User: What chemical problem does this site on the HTH-type transcriptional repressor YtrA pose for a 92-residue minibinder?

The target sequence is: MLFTIDPSNGVAIYLQIVRQIKFAIAERTLRPGQLLPSVRALSQQMTVNPNTVTRALQDLQAEGIVETLRGKGMVVCDGATATCRVQRKEIIADRIAGVLTEALSAGLSEKEVQQIVSRKLKALEGKVDVISSPAPD

The starting binder is: NSEGEYSEEEMKEFRRKYIKALGALEKLYDEAKEEGNKKRMELLEKILSVVASPKFIKNKGKEYARRGIPLEEAIERAKKMISRLKKIAEKV

Co-folded model of the target and the binder:
Amino acid sequence: MLFTIDPSNGVAIYLQIVRQIKFAIAERTLRPGQLLPSVRALSQQMTVNPNTVTRALQDLQAEGIVETLRGKGMVVCDGATATCRVQRKEIIADRIAGVLTEALSAGLSEKEVQQIVSRKLKALEGKVDVISSPAPD
Amino acid sequence: NSEGEYSEEEMKEFRRKYIKALGALEKLYDEAKEEGNKKRMELLEKILSVVASPKFIKNKGKEYARRGIPLEEAIERAKKMISRLKKIAEKV
């Protein structure tokens, strides 16, 4: 599991941690019943303060995504995959809305924005072939 | 106020138990994927897009609280709703 934190993208570090863990759960990289890496391991992997990691894990616990397993750390809750998949769509939609707002504020027309999005999606066609439904292997 | 509303701790417990119950729908989806049952997968995706939404879960808890339903009973009603949805999907 590879974590990437961008301190300059305008998103709080702890929220980036929360989102990346949710995406890992939605993708089944972290499965229900699986232990998360420790606070120390996450802090080292992400190069962030352990207190920031702890806050992120507390938020996930409060949302019912993870729970404490007596003296062993935190585990992914049953049902977390479904709710993280719904949240993934919402998170991505919010990021797209932010980019669209920036583009329109910069003076791009709706038509120009649509053309850019269409070209970028077409350029990505076949390069992001991660299918959650049946895929030929 | 506590009358007609669950406390923050009660709402967290409702959400936790509700999300755990969704595991049954997730398992059925995984089984449908292994079997290649595309119609069941599509139905479950539609169901989960609604009932696994954090907003829907919160609103469901608020509805039960507004009706004066005790937390334990609200959890049982949510589990029954999920069980009925599972049975519907199993017929496809």

Advisor: The site combines small residues and exposed backbone with scattered charges, so a binder must fit a shallow surface while satisfying polar groups. All structures and binding effects here are model predictions, not experimental findings. Each mutant of the binder is compared with the incumbent, the best design so far.

User: Does P54E compromise recognition of the target?

Advisor: Yes, predicted recognition is severely compromised. The binder's Pro54, in helix 3, rests against the target's Gln87, and the mutant has no reliable docking position. Glutamate replaces a rigid ring with a flexible acid, which may sit poorly near the target's Glu90.

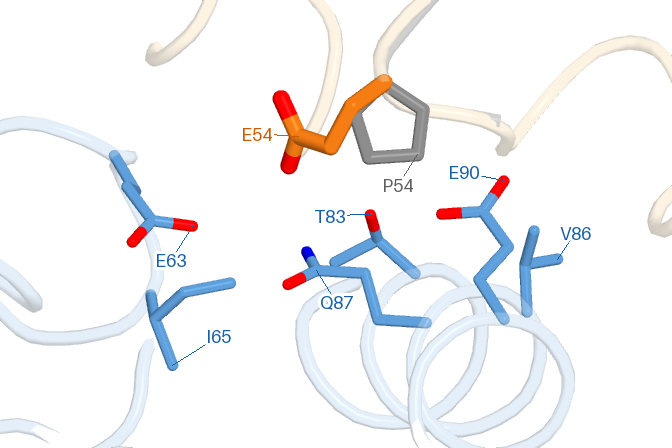
P54E near the target's Gln87 and Glu90, with the old side chain gray, the new one orange and target residues blue. Dashes in these pictures mark polar contacts in a single prediction; only those that persist from model to model count as bonds in the text.

User: Say whether I19S with L48I raises binding.

Advisor: It doesn't; it sharply lowers predicted binding. The binder's Ile19, in helix 1, covers the target's Gly64, Gly79 and Thr83, while Leu48, in helix 2, meets the target's Ala82. No convincing complex remains. Serine offers less nonpolar surface and isoleucine branches differently from leucine, so either could spoil the fit.

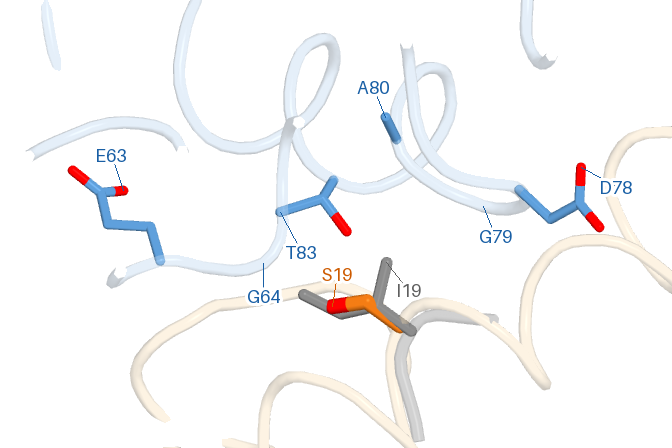
I19S beside the target's Gly64, Gly79 and Thr83.

User: Should I expect N1S to boost binding?

Advisor: Yes, a boost is predicted. Neither asparagine nor serine at the binder's N-terminus touches the target consistently, so contacts don't explain the gain. This mutant becomes the incumbent.

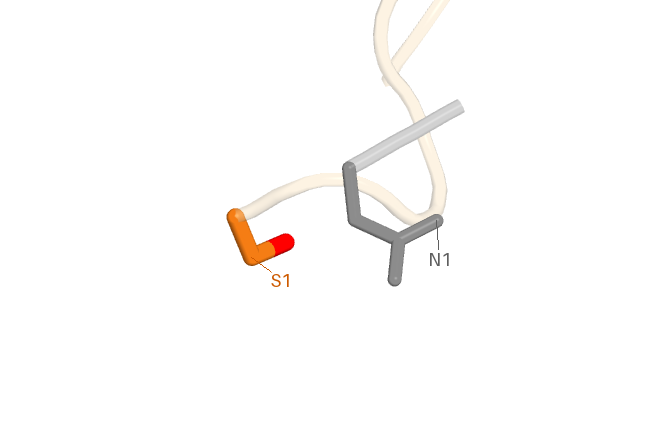
N1S, with no target residue close enough to draw.

User: Can you tell me whether P54E improves or worsens binding on this new background?

Advisor: It greatly worsens predicted binding here too. The binder gives up its proline against the target's Gln87 and again finds no dependable placement, so Ser1 offers no rescue.

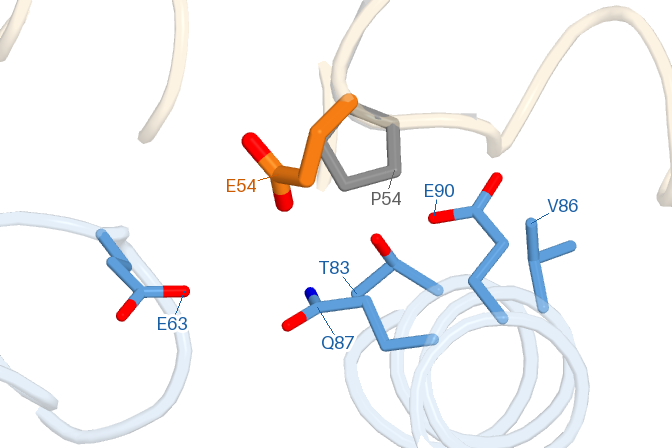
P54E near the target's Val86, Gln87 and Glu90.

User: How does R16A change affinity for the target?

Advisor: It probably lowers it a great deal. The binder's Arg16, in helix 1, forms a salt bridge with Glu67 on a target strand. Alanine has neither the reach nor the charge, which may be why the docking becomes uncertain.

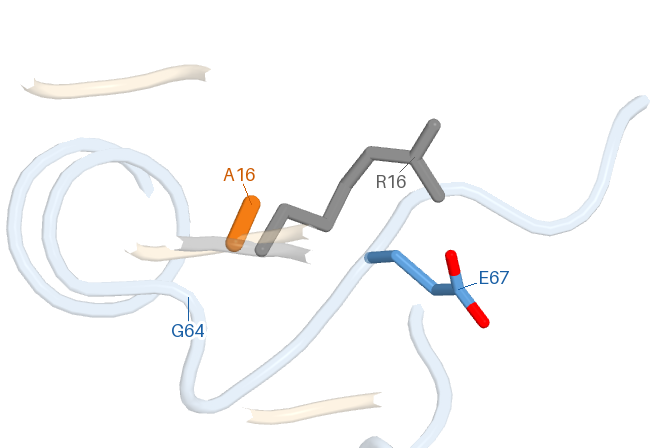
R16A beside the target's Gly64 and Glu67.

User: Is R16K with K20M harmful or helpful?

Advisor: Very harmful, according to the prediction. In the incumbent, the binder's Arg16 and Lys20, a helical turn apart, both pair with the target's Glu67. The mutant has no trustworthy bound arrangement. Lysine keeps the charge at 16 but changes its geometry, and methionine removes it at 20; either could be responsible.

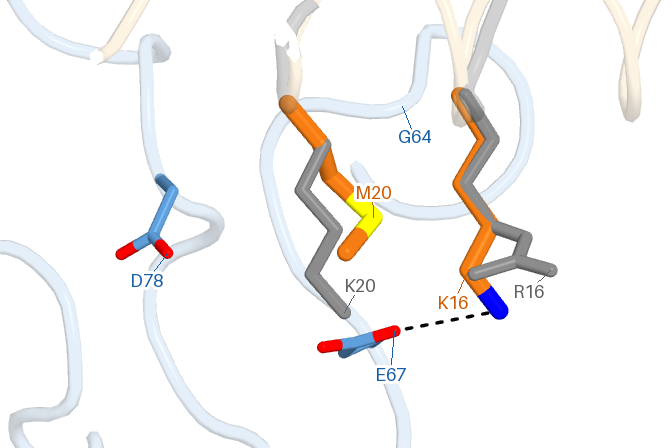
R16K and K20M near the target's Glu67 and Asp78.

User: Does R15K with K20G compromise recognition?

Advisor: Yes, modelled recognition suffers badly. The binder's Arg15, in helix 1, hydrogen-bonds to the backbone of the target's Ala62 and lies against its Glu63. Lysine may copy that poorly, while glycine removes Lys20's salt bridge and could loosen the helix. The binder no longer docks convincingly, but the causes can't be separated.

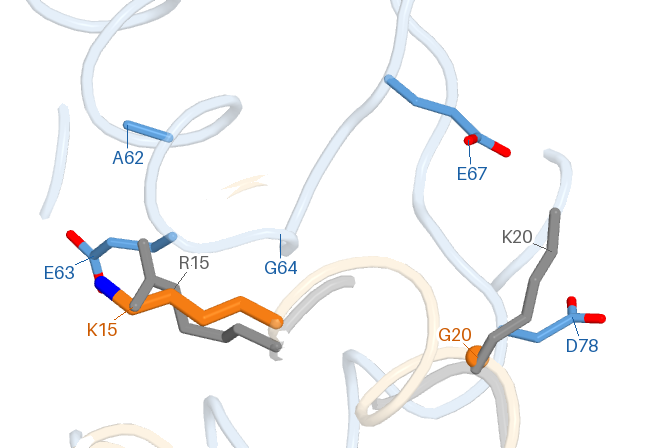
R15K and K20G near the target's Ala62, Glu63 and Glu67.

User: Say whether K12G with R15A raises binding.

Advisor: It doesn't; computed binding falls steeply. The binder's Lys12 leans on the target's Ala62, whose backbone also accepts Arg15's hydrogen bond. Shortening both side chains plausibly frees this end of helix 1, and no clear binding mode emerges.

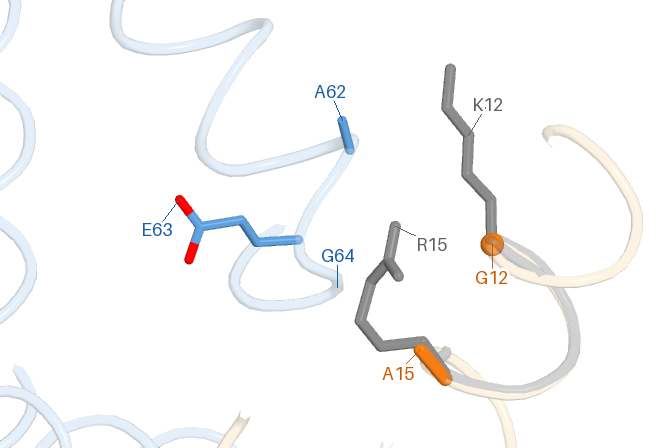
K12G and R15A beside the target's Ala62 and Glu63.

User: Should I expect L48M with K60H to boost binding?

Advisor: Yes, a boost is likely. The binder's Met48 meets the target's Ala82 as leucine did, perhaps fitting better through its flexibility. Position 60, in helix 3, makes no lasting target contact either way. The binder's Glu26 gains a hydrogen bond to the target's Gly79 backbone, while Arg16 loses its salt bridge, suggesting that bridge is dispensable here. Neither mutation can take sole credit, and both join the incumbent.

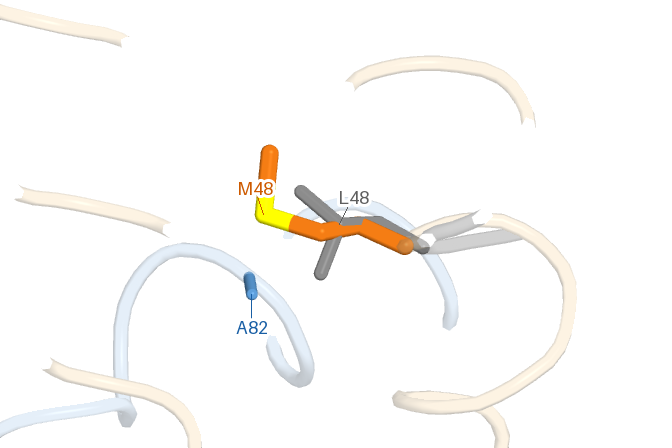
L48M beside the target's Ala82.

User: Can you tell me whether R15K with A52H improves or worsens binding?

Advisor: It worsens it markedly in the model, leaving no credible complex. The binder's Ala52, in helix 2, nestles against the target's Ala82 and Thr83, with its backbone hydrogen-bonded to that threonine. Histidine may be too bulky there, though the change to Arg15 could also account for the drop.

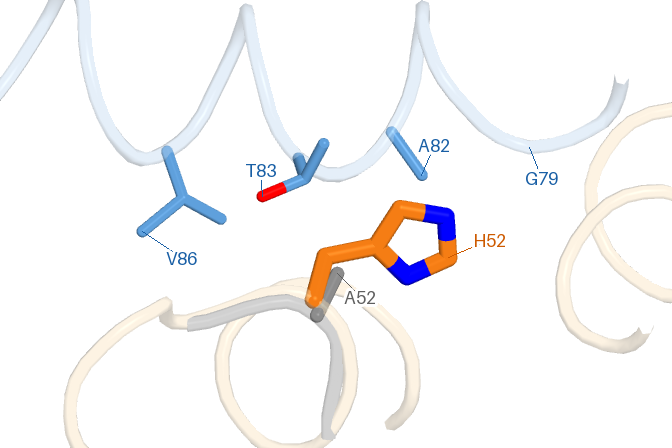
A52H near the target's Ala82, Thr83 and Val86.

User: How does A52G change affinity?

Advisor: It probably lowers it. The binder's Gly52 keeps the backbone hydrogen bond to the target's Thr83 but loses the packing against Ala82 and Thr83. Alanine's methyl group seems to fill useful space, and the return of Arg16's salt bridge does not compensate.

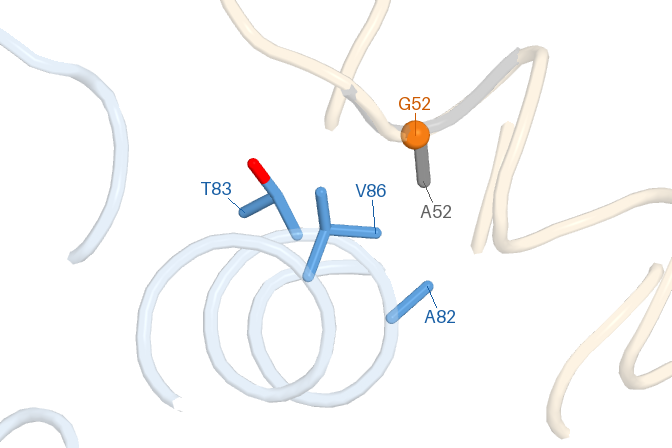
A52G beside the target's Ala82 and Thr83.

User: Is E26L harmful or helpful?

Advisor: Strongly harmful, the model suggests. The binder's Glu26, in helix 1, lies against the target's Gly79, Thr81 and Ala82 and hydrogen-bonds to their backbone. A target helix begins here, and a carboxylate suits the free amide groups of such a first turn. Leucine cannot accept hydrogen bonds and holds no contact. The binder shifts, and its Ile19 and Ala52 stop packing against the target's Thr83.

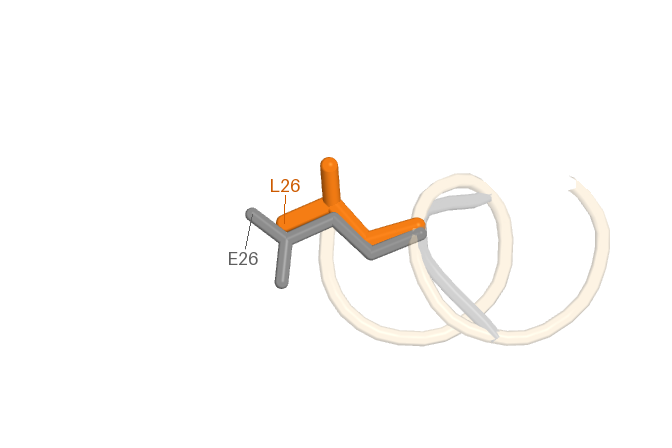
E26L, with no target residue close enough to draw.

User: Does E26D with Y29V compromise recognition?

Advisor: Yes, recognition is predicted to weaken. The binder's Asp26 still touches the target's Thr81 and Ala82 but keeps only the hydrogen bond to Ala82, probably because it is shorter. Nearby, the binder's position 29 merely grazes the target's Arg85 as either residue, though its mutation may contribute. Ala52 loses its packing on the target's Thr83, while Arg16 regains its salt bridge and Leu22 settles against the target's Ala82.

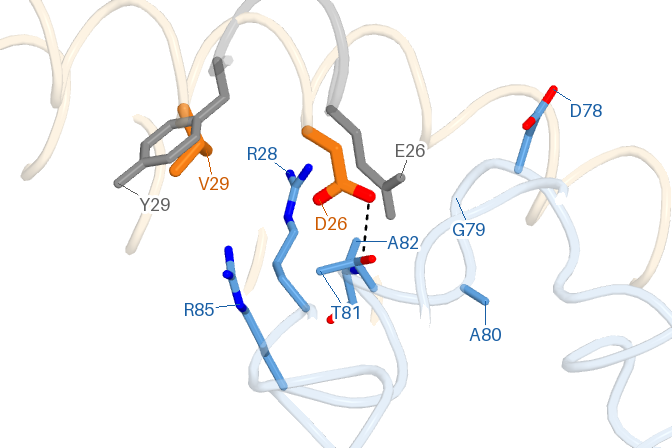
E26D and Y29V near the target's Thr81, Ala82 and Arg85.

User: Say whether I19V with K20E raises binding.

Advisor: It doesn't; expected binding drops sharply. The binder's Val19 still meets the target's Gly79 and Thr83 but no longer reaches Gly64. Its Glu20 loses the salt bridge to the target's Glu67 and brushes Asp78, putting an acid among acids. Both changes could hurt. Salt bridges gained from the binder's Arg16 and Lys33 to the target's Glu67 and Asp137, respectively, don't offset them.

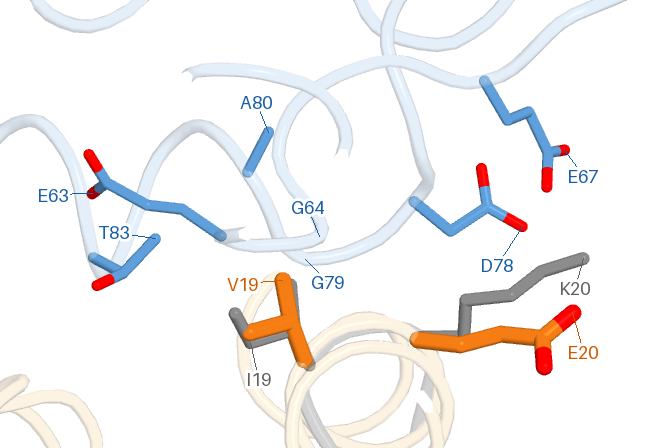
I19V and K20E near the target's Gly64, Glu67, Asp78 and Thr83.

User: Should I expect L22R to boost binding?

Advisor: No, expect a large decline. The binder's Leu22, in helix 1, only skims the target's Gly79, so lost contact hardly explains why the mutant's placement is unresolved. A long, charged arginine might crowd the interface or disturb the binder's own packing.

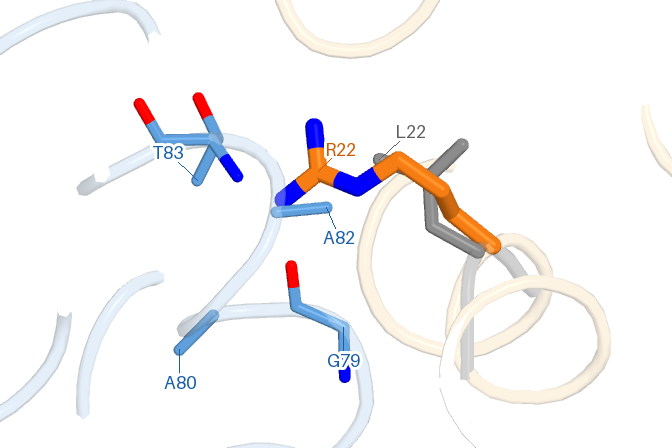
L22R near the target's Gly79, Ala82 and Thr83.

User: Can you tell me whether A52Q improves or worsens binding?

Advisor: It worsens predicted binding drastically, with no dependable docking. The binder's Ala52 sits so close to the target's Ala82 and Thr83 that glutamine probably has no room. This mutation stands alone, so the loss belongs to position 52.

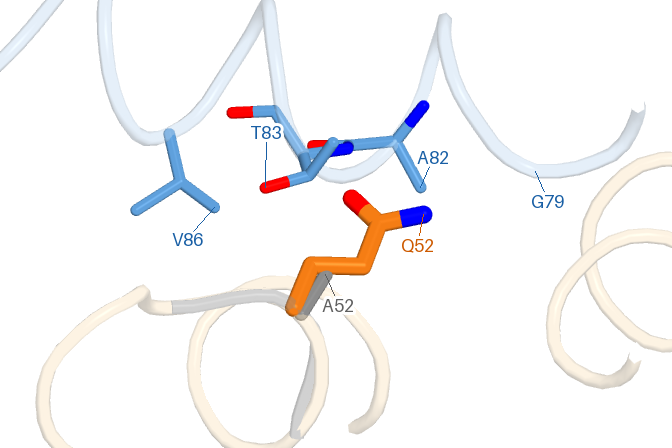
A52Q near the target's Ala82, Thr83 and Val86.

User: How does R16Q with A52T change affinity?

Advisor: It probably lowers it severely; the model settles on no bound position. The binder's Arg16 only brushes the target's Glu67 in this incumbent, though its charge may still matter. Threonine puts a branched side chain where Ala52 fits against the target's Ala82 and Thr83. Crowding is plausible, but neither mutation is isolated.

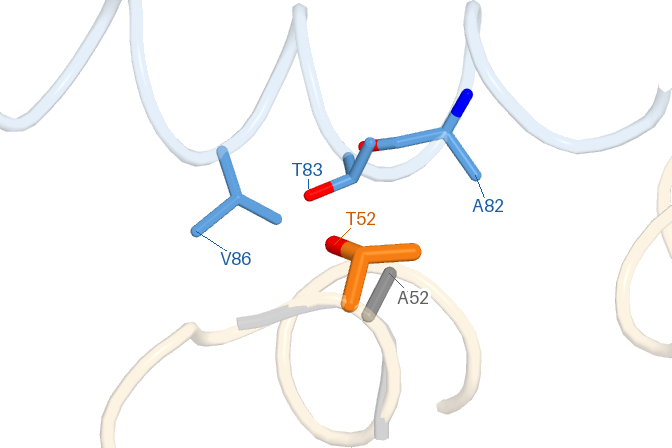
A52T beside the target's Ala82, Thr83 and Val86.

User: Is A24S with R84S harmful or helpful?

Advisor: Helpful, going by the prediction. The binder's position 24, in helix 1, and position 84, in helix 4, make no sustained target contact before or after, so the interface offers no explanation. Both mutations enter the incumbent.

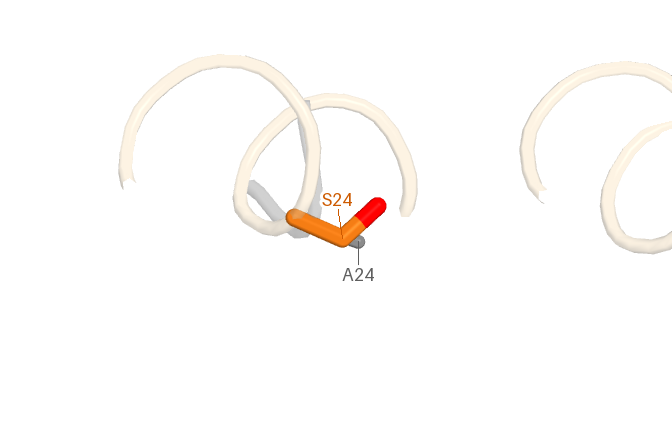
A24S, with no target residue close enough to draw.

User: Which design is best overall?

Advisor: This incumbent, carrying N1S, A24S, L48M, K60H and R84S. It is predicted to bind far better than the start, with a confidently modelled interface, although Met48 is its only mutated residue in steady contact with the target.

Its sequence is: SSEGEYSEEEMKEFRRKYIKALGSLEKLYDEAKEEGNKKRMELLEKIMSVVASPKFIKNHGKEYARRGIPLEEAIERAKKMISSLKKIAEKV

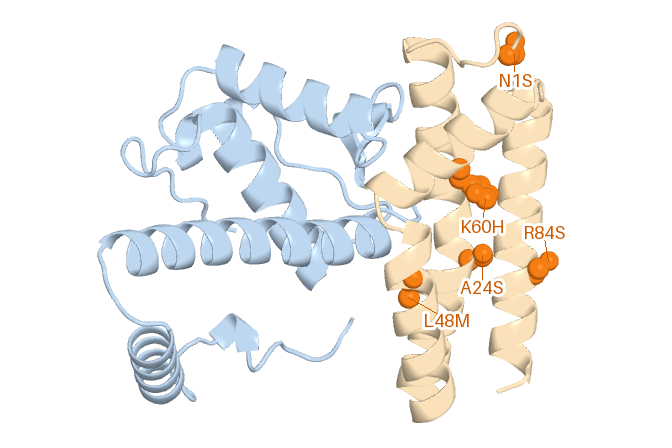
The final complex, with the target pale blue, the binder pale orange and side chains that differ from the start as orange spheres.

User: What does this target want from a binder?

Advisor: The predictions favor glutamate at binder position 26, long enough to hydrogen-bond along the backbone of the target's Gly79, Thr81 and Ala82. Around it they favor close nonpolar packing: Ile19 over the target's Gly64, Gly79 and Thr83, Met48 on its Ala82, Ala52 against its Ala82 and Thr83, and Pro54 on its Gln87. Position 52 appears to need alanine's size, since both smaller and larger residues fare worse.

They also favor basic residues along helix 1, with Lys12 and Arg15 at the target's Ala62 and Glu63, and Arg16 and Lys20 near its Glu67. Of these, only Arg16 is tested alone, and it seems worth keeping even though its salt bridge comes and goes. The binder's Asp30 pairs with the target's Arg28 but is untested.

The predictions argue against trimming Ile19, placing glutamate at 20 or 54, putting arginine at 22, adding bulk at 52, or shortening or neutralizing Glu26, though the evidence at 19 and 20 and for shortening 26 comes from paired mutations.